Binder substitutions against a Clostridium dimeric dUTPase

The target is a dimeric dUTPase from Clostridium, a member of the all-alpha NTP pyrophosphatase (MazG) superfamily, and the sequence may cover only one domain. The site is a helical surface rich in aspartate, with a hydrophobic patch and an adjoining loop.

Target sequence: MNLNKLFDLQRVLNDKLVEGHELDEYVLSQRKALGLHVQIGKLANSTNCFRFWGKKDSIDRKVVLEDYLYSLFFILSIGIDKCYTDITLNPRHSEYCLTDQFLTLYIDINDLVITSSKDHYKTIFDDFLALGLSLGFTEEEIENAYIETMTNLKKIK

Starting binder: MSEDDLRKLAQIAALAQRVANGENPSDEEIKRTQDTAAELGHEGLWAYRSAMRAGANKLRDSPDPEDQETGKRIARQSPRFMLELAYGRR

The two are predicted to dock like this:
């Protein structure tokens, strides 16, 4: 995965999103943290991983990928704001079921919120990419889909 | 940070280094070190998780199949422990 290319595109998006808005850095940081929590929850919901009731609905892979990409958007955006972009990711196939992976991500995110560091940020990102592999996505597929989706978003004015 | 806290952190680091050197610690030793990490609170739990993850990953990158299996075993222990503390029965 070409991480620098993803961060470069995300920088353009970050700049566009605050254009004409004067938000306090603290307020923006808190809103992005909440946004990431919400997007991870939306992703969990589209996988049906925690559903213990009713019939198992079919999973729409396109919807799951879209929810995954919006989660990735917030992860990249936060990394830029905190200047944690000089990292090496080591994604590995997870030993956990999806539910445990999602709960671990919430722990990872809250660890970063409590004690901000490059190592905490790298842990979120590594675990998030491991989740992507568990969902059946490749790093190439994630990269290409992110670039396509966010390039189209950048064009919308 | 107390001298007792430093001793506990050293225990965590020592286990992680032994794992990185190819040792496969017993469930009892892992449990003892996890309990030590929990006594230190959030920072101790994170230190344990971070150090053991690094050791496990070094083993998973080894060409030796036995090291790879040890690394996988250790990789499963730390997040399971954290989830049990957060969501498990008391």
């Amino acid at each position: 995965m070409n991480l620098n290319k993803l961060f470069d595109l995300q920088r353009v998006l970050n700049d566009k999103l605050v254009e004409g808005h004067e938000l306090d850095e603290y307020v923006l940081s808190q809103r992005k943290a909440l946004g990431l929590h919400v997007q991870i929850g939306k992703l969990a919901n589209s996988t049906n991983c925690f559903r213990f009731w009713g019939k198992k609905d079919s999973i729409d892979r396109k919807v799951v990928l879209e929810d995954y990409l919006y989660s990735l958007f917030f992860i990249l955006s936060i990394g830029i704001d905190k200047c944690y972009t000089d990292i090496t990711l080591n994604p590995r196939h997870s030993e956990y079921c999806l539910t445990d992976q999602f709960l671990t991500l919430y722990i990872d995110i809250n660890d970063l919120v409590i004690t901000s560091s490059k190592d905490h940020y790298k842990t979120i990102f590594d675990d998030f990419l491991a989740l992507g592999l568990s969902l059946g996505f490749t790093e190439e597929e994630i990269e290409n889909a992110y670039i396509e989706t966010m390039t189209n978003l950048k064009k919308i004015k | 940070m107390s001298e007792d806290d430093l001793r506990k952190l050293a225990q965590i680091a020592a286990l992680a280094q032994r794992v990185a050197n190819g040792e496969n610690p017993s469930d009892e030793e892992i449990k003892r070190t996890q309990d030590t990490a929990a006594e230190l609170g959030h920072e101790g739990l994170w230190a344990y998780r971070s150090a053991m993850r690094a050791g496990a990953n070094k083993l998973r990158d080894s060409p030796d199949p036995e090291d790879q299996e040890t690394g996988k075993r250790i990789a499963r222990q730390s997040p399971r422990f954290m989830l049990e503390l957060a969501y498990g029965r008391r």

In the starting binder's third helix, His42, Trp46, Arg49 and Arg53 face target Asp108, Asp111, Asp119, His120 and Asp127, while binder Asn57, Arg60 and Asp61 gather around target Arg92. The fourth helix runs past target Glu95, Tyr96, Asp100 and Leu103. Every structure and binding outcome here is computed, with nothing measured. Each mutant is built on and compared with the reference, the best design so far.

The first mutant changes binder asparagine 57 to glutamine. Asn57 lies against target Arg92 and hydrogen-bonds to it. Consider this substitution, which tends to worsen predicted binding. The mutant cannot be placed reliably on the target, so its contacts are unknown. Since the amide is retained, the extra methylene may carry it out of position.

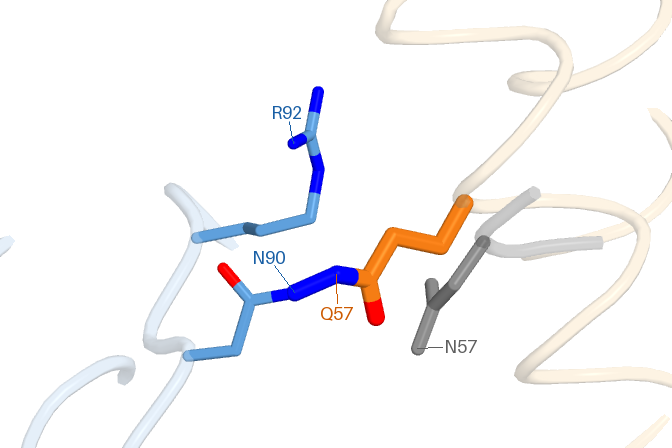
Asparagine 57 to glutamine near target Asn90 and Arg92, with the old side chain gray, the new one orange and target residues blue. Here and below, any dashes link polar atoms that lie close in one sampled model; the description keeps to bonds found in a majority of the models.

Binder leucine 83 changes to isoleucine. Leu83, in the fourth helix, rests on target Asp100 and Leu103. Probably, this leaves the binder holding the target more tightly, as modelled, and the mutant becomes the reference. Ile83 keeps the same partners, while binder Lys72 gains contact with target Glu95 and binder Met82 with target Ile107. Branching nearer the backbone may seat the helix more snugly.

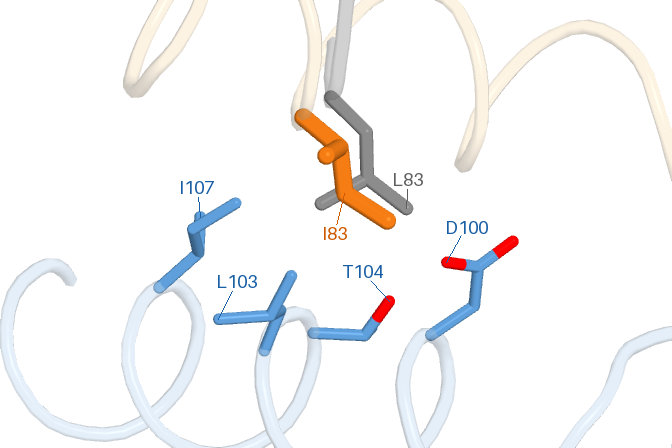
Leucine 83 to isoleucine, with target Asp100, Leu103, Thr104 and Ile107.

Binder arginine 60 changes to aspartate. Arg60 touches the like-charged target Arg92, hydrogen-bonds to the backbone of target His93 and forms a salt bridge with target Glu95. As for this charge reversal, the binder ends up binding far worse in the prediction. No dependable complex emerges. Aspartate likely loses the backbone bond and repels Glu95.

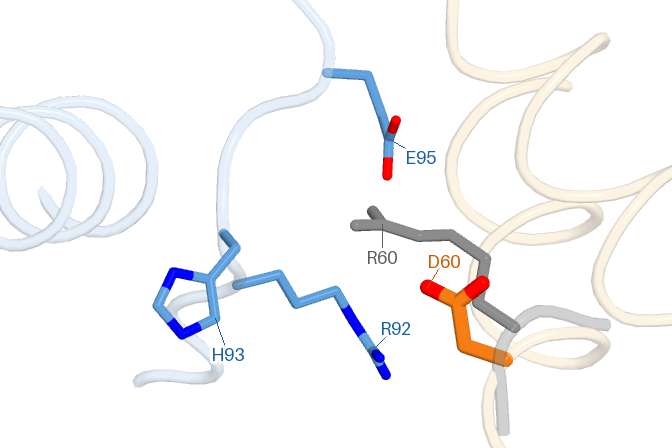
Arginine 60 to aspartate, overlaid on the reference pose, with target Arg92, His93 and Glu95.

The next mutant combines arginine 49 to valine, lysine 72 to serine and proline 79 to glutamate. Binder Arg49 pairs with target Asp108 and Asp111, Lys72 touches target Glu95, and Pro79 rests on target Tyr96. Consider this combination, which tends to worsen predicted binding greatly. Its position on the target is uncertain. Removing positive charge and adding negative charge plausibly suits an acidic surface poorly, but no single substitution can be blamed.

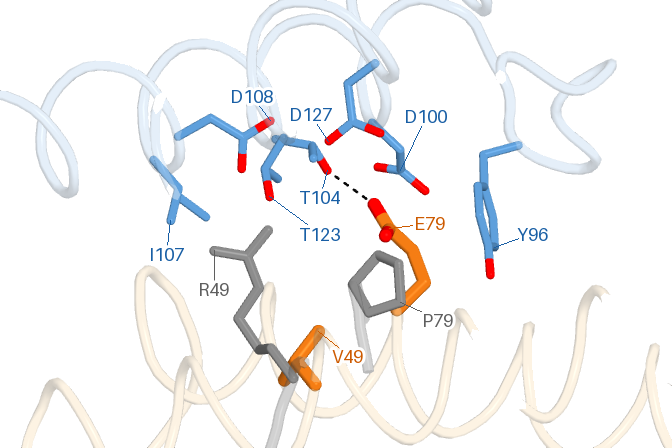
Arginine 49 to valine and proline 79 to glutamate, with target residues including Tyr96 and Asp108.

Binder asparagine 57 changes to methionine, replacing the amide that bonds to target Arg92. Probably, this leaves the modelled binder attached less tightly. Met57 touches target Asn90 instead, and binder Arg60 is no longer close to the charge of Arg92. Any relief from that repulsion apparently fails to repay the lost hydrogen bond and packing.

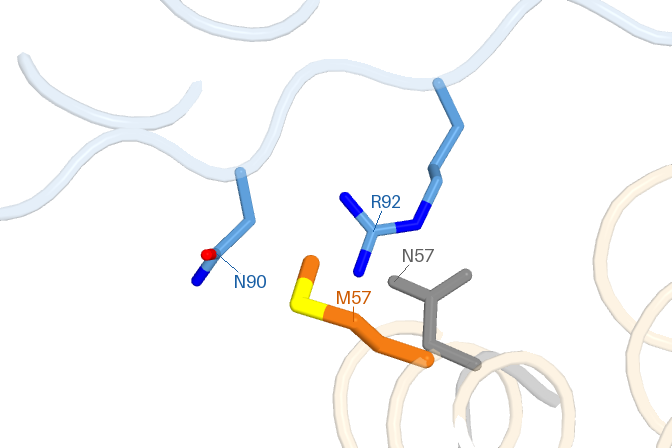
Asparagine 57 to methionine, with target Asn90 and Arg92.

Histidine 42 to leucine, glutamate 43 to leucine and arginine 53 to serine come together in the binder's third helix. His42 hydrogen-bonds to target Asp111 and touches target Ile114, Glu43 hydrogen-bonds to target Thr115, and Arg53 pairs with target Asp127. As for this set, the binder ends up with far worse predicted binding. The model finds no trustworthy arrangement. Lost polar pairings are a likely cause, though their shares cannot be separated.

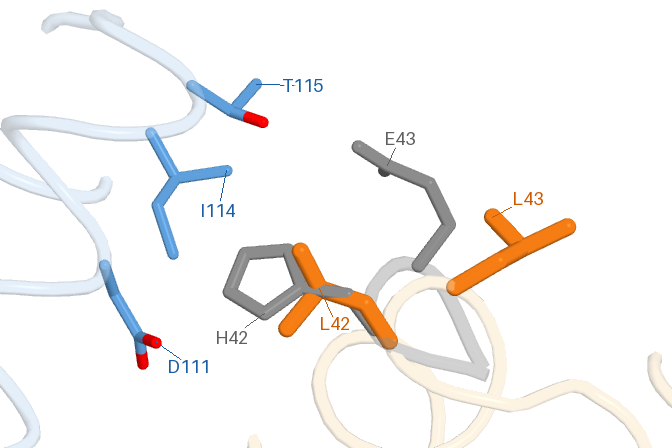
Histidine 42 to leucine and glutamate 43 to leucine, overlaid on the reference pose, with target Asp111, Ile114 and Thr115.

Another mutant joins aspartate 61 to glutamine, arginine 80 to histidine and methionine 82 to leucine. Binder Asp61 forms a salt bridge with target Arg92, binder Arg80 has no steady partner on the target, and binder Met82 touches target Ile107. Consider this group, which tends to weaken computed binding sharply. The complex is too uncertain to read. Losing the charge opposite Arg92 may matter, but that change is not isolated.

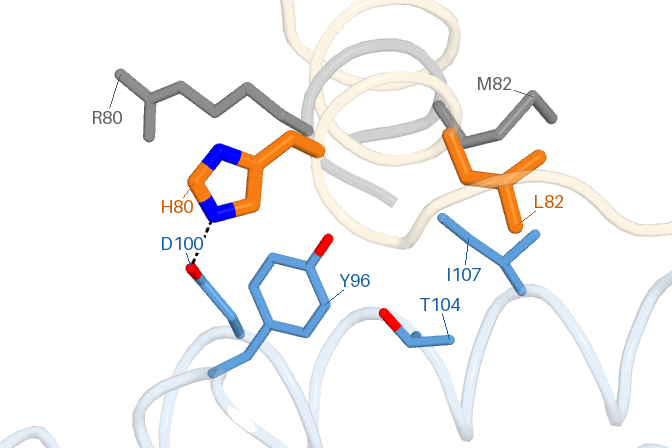
Methionine 82 to leucine and arginine 80 to histidine, with target Tyr96, Asp100, Thr104 and Ile107.

Next come arginine 53 to isoleucine, asparagine 57 to histidine and alanine 86 to threonine. On the binder, Arg53 pairs with target Asp127, Asn57 bonds to target Arg92, and Ala86 grazes target Ile107. Probably, these leave the binder gripping far less tightly, by the prediction. No reliable placement results. Disturbing both polar contacts could explain it, although the added bulk at 86 may contribute.

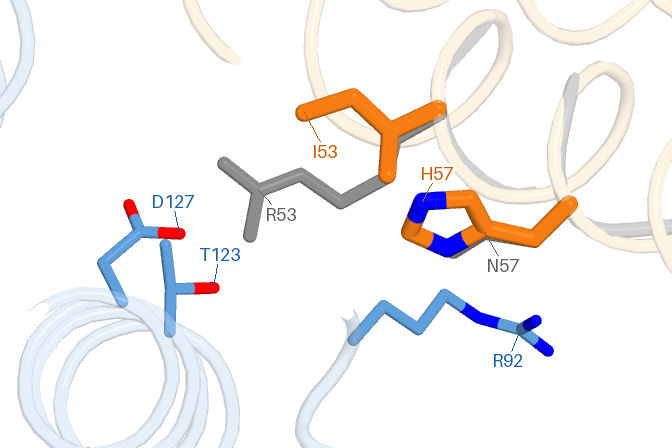
Asparagine 57 to histidine and arginine 53 to isoleucine, overlaid on the reference pose, with target Arg92, Thr123 and Asp127.

Binder arginine 49 changes to lysine. Arg49 forms salt bridges with target Asp108 and Asp111. As for this substitution, the binder ends up binding better in the model, and the mutant becomes the reference. Lys49 keeps those bridges, binder Trp46 gains contact with target Asp111, and binder Met82 loses its packing against target Ile107. The smaller charged group may fit the aspartates more easily, though the contacts do not settle why.

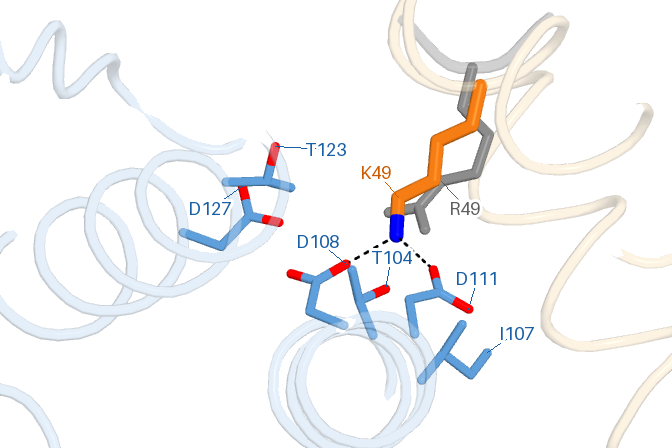
Arginine 49 to lysine, with target residues including Ile107, Asp108 and Asp111.

Binder isoleucine 83 changes to leucine, the starting residue. Ile83 sits against target Asp100 and Leu103. Consider this reversal, which tends to worsen predicted binding. Leu83 keeps those neighbours, and a backbone hydrogen bond appears between binder Arg80 and target Tyr96. However, binder Trp46 loses its packing with target Asp111, and target Glu95 loses its salt bridge to binder Arg60 and its contact with binder Lys72. Isoleucine again seems to act by positioning other residues.

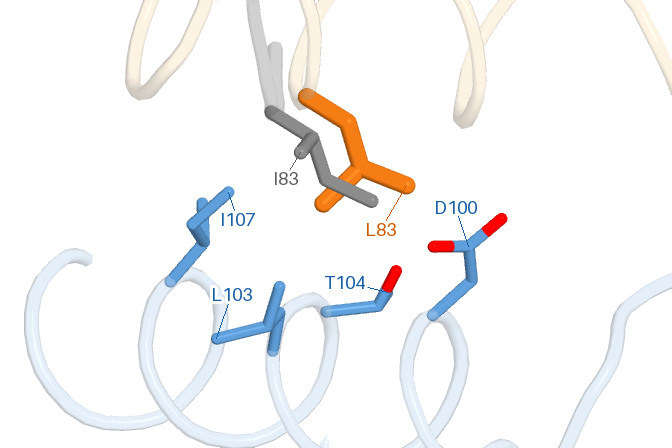
Isoleucine 83 to leucine, with target Asp100, Leu103, Thr104 and Ile107.

Binder asparagine 57 changes to leucine. Asn57 still touches and hydrogen-bonds to target Arg92. Probably, this leaves the binder holding on far less tightly, as computed. Its contacts cannot be assigned with confidence. Leucine has a similar shape but no amide, so together with glutamine and methionine it suggests that both polarity and short reach matter here.

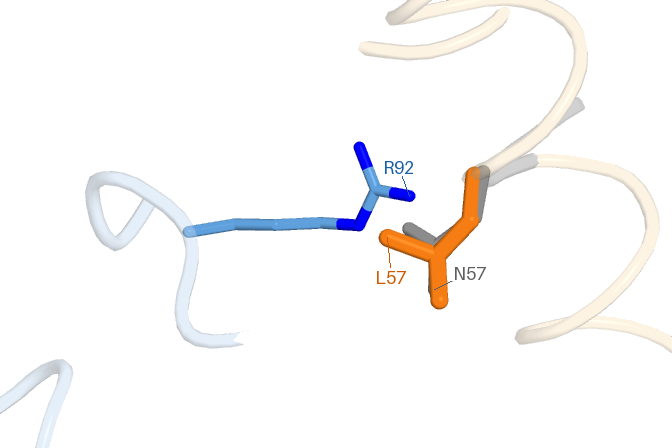
Asparagine 57 to leucine, overlaid on the reference pose, with target Arg92.

Binder arginine 53 changes to tryptophan. Arg53 makes a salt bridge with target Asp127. As for this exchange, the binder ends up with much worse expected binding. The prediction settles on no clear complex. A neutral indole cannot replace the charge pairing, and its bulk may also be hard to accommodate.

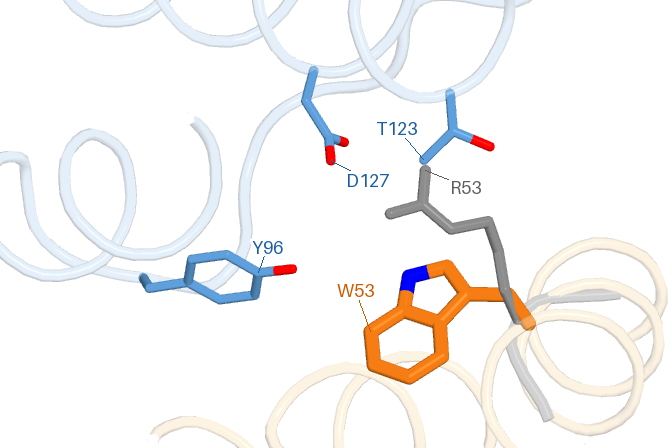
Arginine 53 to tryptophan, overlaid on the reference pose, with target Tyr96, Thr123 and Asp127.

Binder arginine 60 changes to tyrosine. In the target loop, Arg60 lies against Arg92, bonds to the His93 backbone and pairs with Glu95. Consider this substitution, which tends to worsen modelled binding greatly. Tyr60 keeps only the contact with Arg92, and binder Asn57 stops packing against that residue. As with aspartate, the links to His93 and Glu95 appear to be worth more than removing a like-charge repulsion.

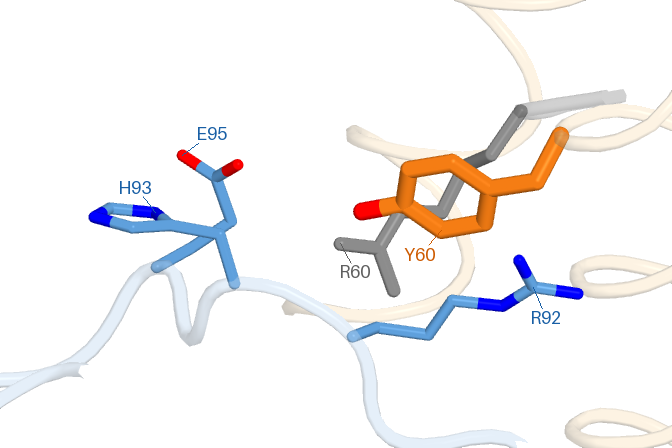
Arginine 60 to tyrosine, with target Arg92, His93 and Glu95.

Binder proline 79 changes to glycine. Pro79, within the fourth helix, leans on target Tyr96. Probably, this leaves the binder attached more tightly in the prediction, and the mutant becomes the reference. A backbone hydrogen bond between Gly79 and Tyr96 replaces the ring contact. Removing the ring may relax the helix and let the tyrosine approach the main chain.

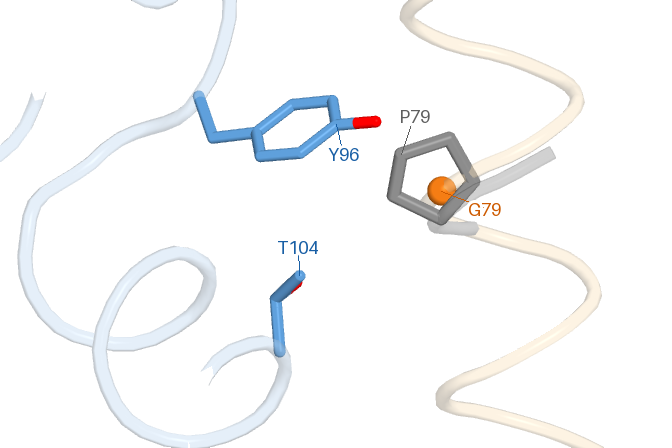
Proline 79 to glycine, with target Tyr96 and Thr104.

Alanine 75 to leucine, serine 78 to threonine and methionine 82 to leucine come together in the binder's fourth helix. Ala75 has a backbone hydrogen bond with target Tyr96, Ser78 has no lasting target contact, and Met82 only brushes target Ile107. As for this set, the binder ends up with better predicted binding and becomes the reference. Leu75 keeps the bond and adds contact with target Glu95, while Thr78 and Leu82 behave like their predecessors. Binder Arg60 separates from target Arg92, and binder Arg76 no longer rests against Glu95, though their salt bridge remains. New packing and reduced repulsion may both help, but no substitution earns the credit alone.

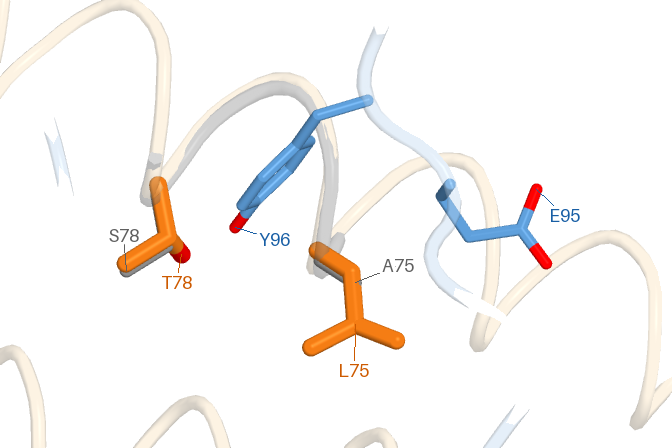
Alanine 75 to leucine and serine 78 to threonine, with target Glu95 and Tyr96.

Binder arginine 53 changes to asparagine. Arg53 still pairs with target Asp127. Probably, this leaves the binder holding the target less tightly, as modelled. Asn53 makes no consistent target contact, which suggests that polarity without reach and positive charge is not enough.

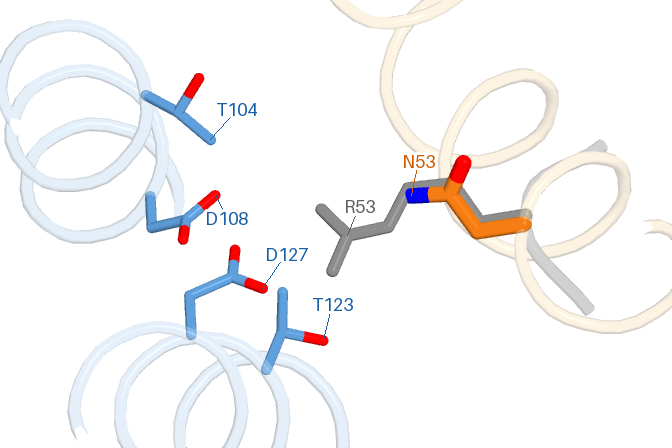
Arginine 53 to asparagine, with target Thr104, Asp108, Thr123 and Asp127.

Binder leucine 75 changes to tryptophan. Leu75 touches target Glu95 and has a backbone hydrogen bond with target Tyr96. As for this substitution, the binder ends up binding about as well as before in the prediction, and the reference keeps leucine. Trp75 retains those interactions and also lies against Tyr96. The contacts do not explain why this brings no gain.

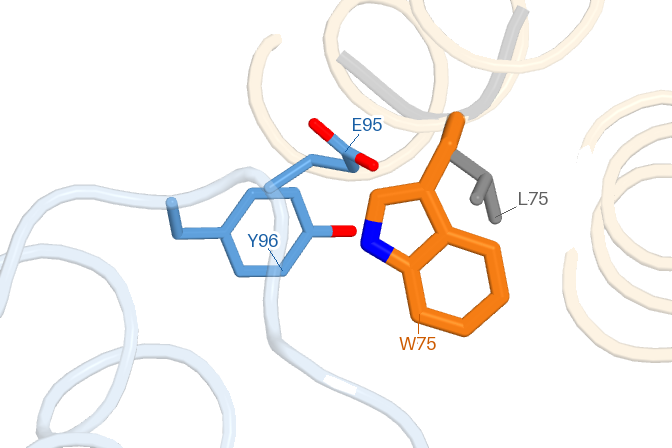
Leucine 75 to tryptophan, with target Glu95 and Tyr96.

The best design carries arginine 49 to lysine, alanine 75 to leucine, serine 78 to threonine, proline 79 to glycine, methionine 82 to leucine and leucine 83 to isoleucine. It is predicted to bind far better than the starting binder, and its interface is modelled with confidence.

Final binder: MSEDDLRKLAQIAALAQRVANGENPSDEEIKRTQDTAAELGHEGLWAYKSAMRAGANKLRDSPDPEDQETGKRILRQTGRFLIELAYGRR

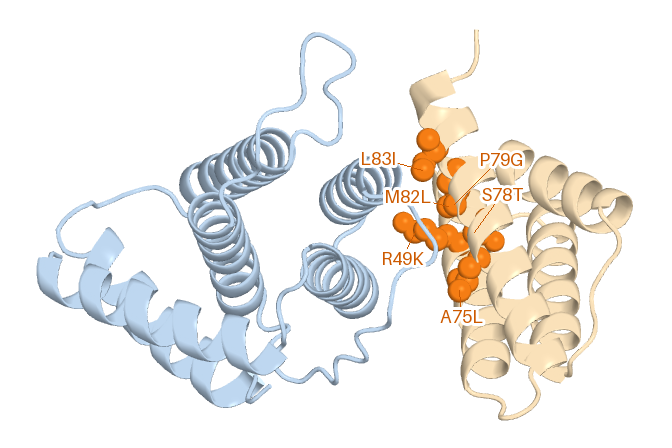
The whole final complex, with the target pale blue, the binder pale orange and side chains that differ from the start as orange spheres.

Against this target, the predictions favor long, positive side chains opposite the aspartates: binder Lys49 for target Asp108 and Asp111, and binder Arg53 for target Asp127. At the loop they favor the short amide of binder Asn57 beside target Arg92, and binder Arg60 reaching target His93 and Glu95. Binder Asp61 pairs with target Arg92, and binder His42 and Trp46 cover the area around target Asp111, though none of these is tested alone.

Along the binder's fourth helix, the predictions favor branched Ile83 against target Asp100 and Leu103, and glycine over proline at 79, although the glycine's hydrogen bond is not seen in the final interface. Leucine and tryptophan serve about equally at 75. Binder Lys72 and Arg76 meet target Glu95, while binder Ala86 and Tyr87 cover the hydrophobic patch of target Leu103 and Ile107. The changes to avoid, by these predictions, are neutral residues at binder position 53, longer or hydrophobic ones at 57, acidic or aromatic ones at 60, and combinations that strip several polar contacts at once.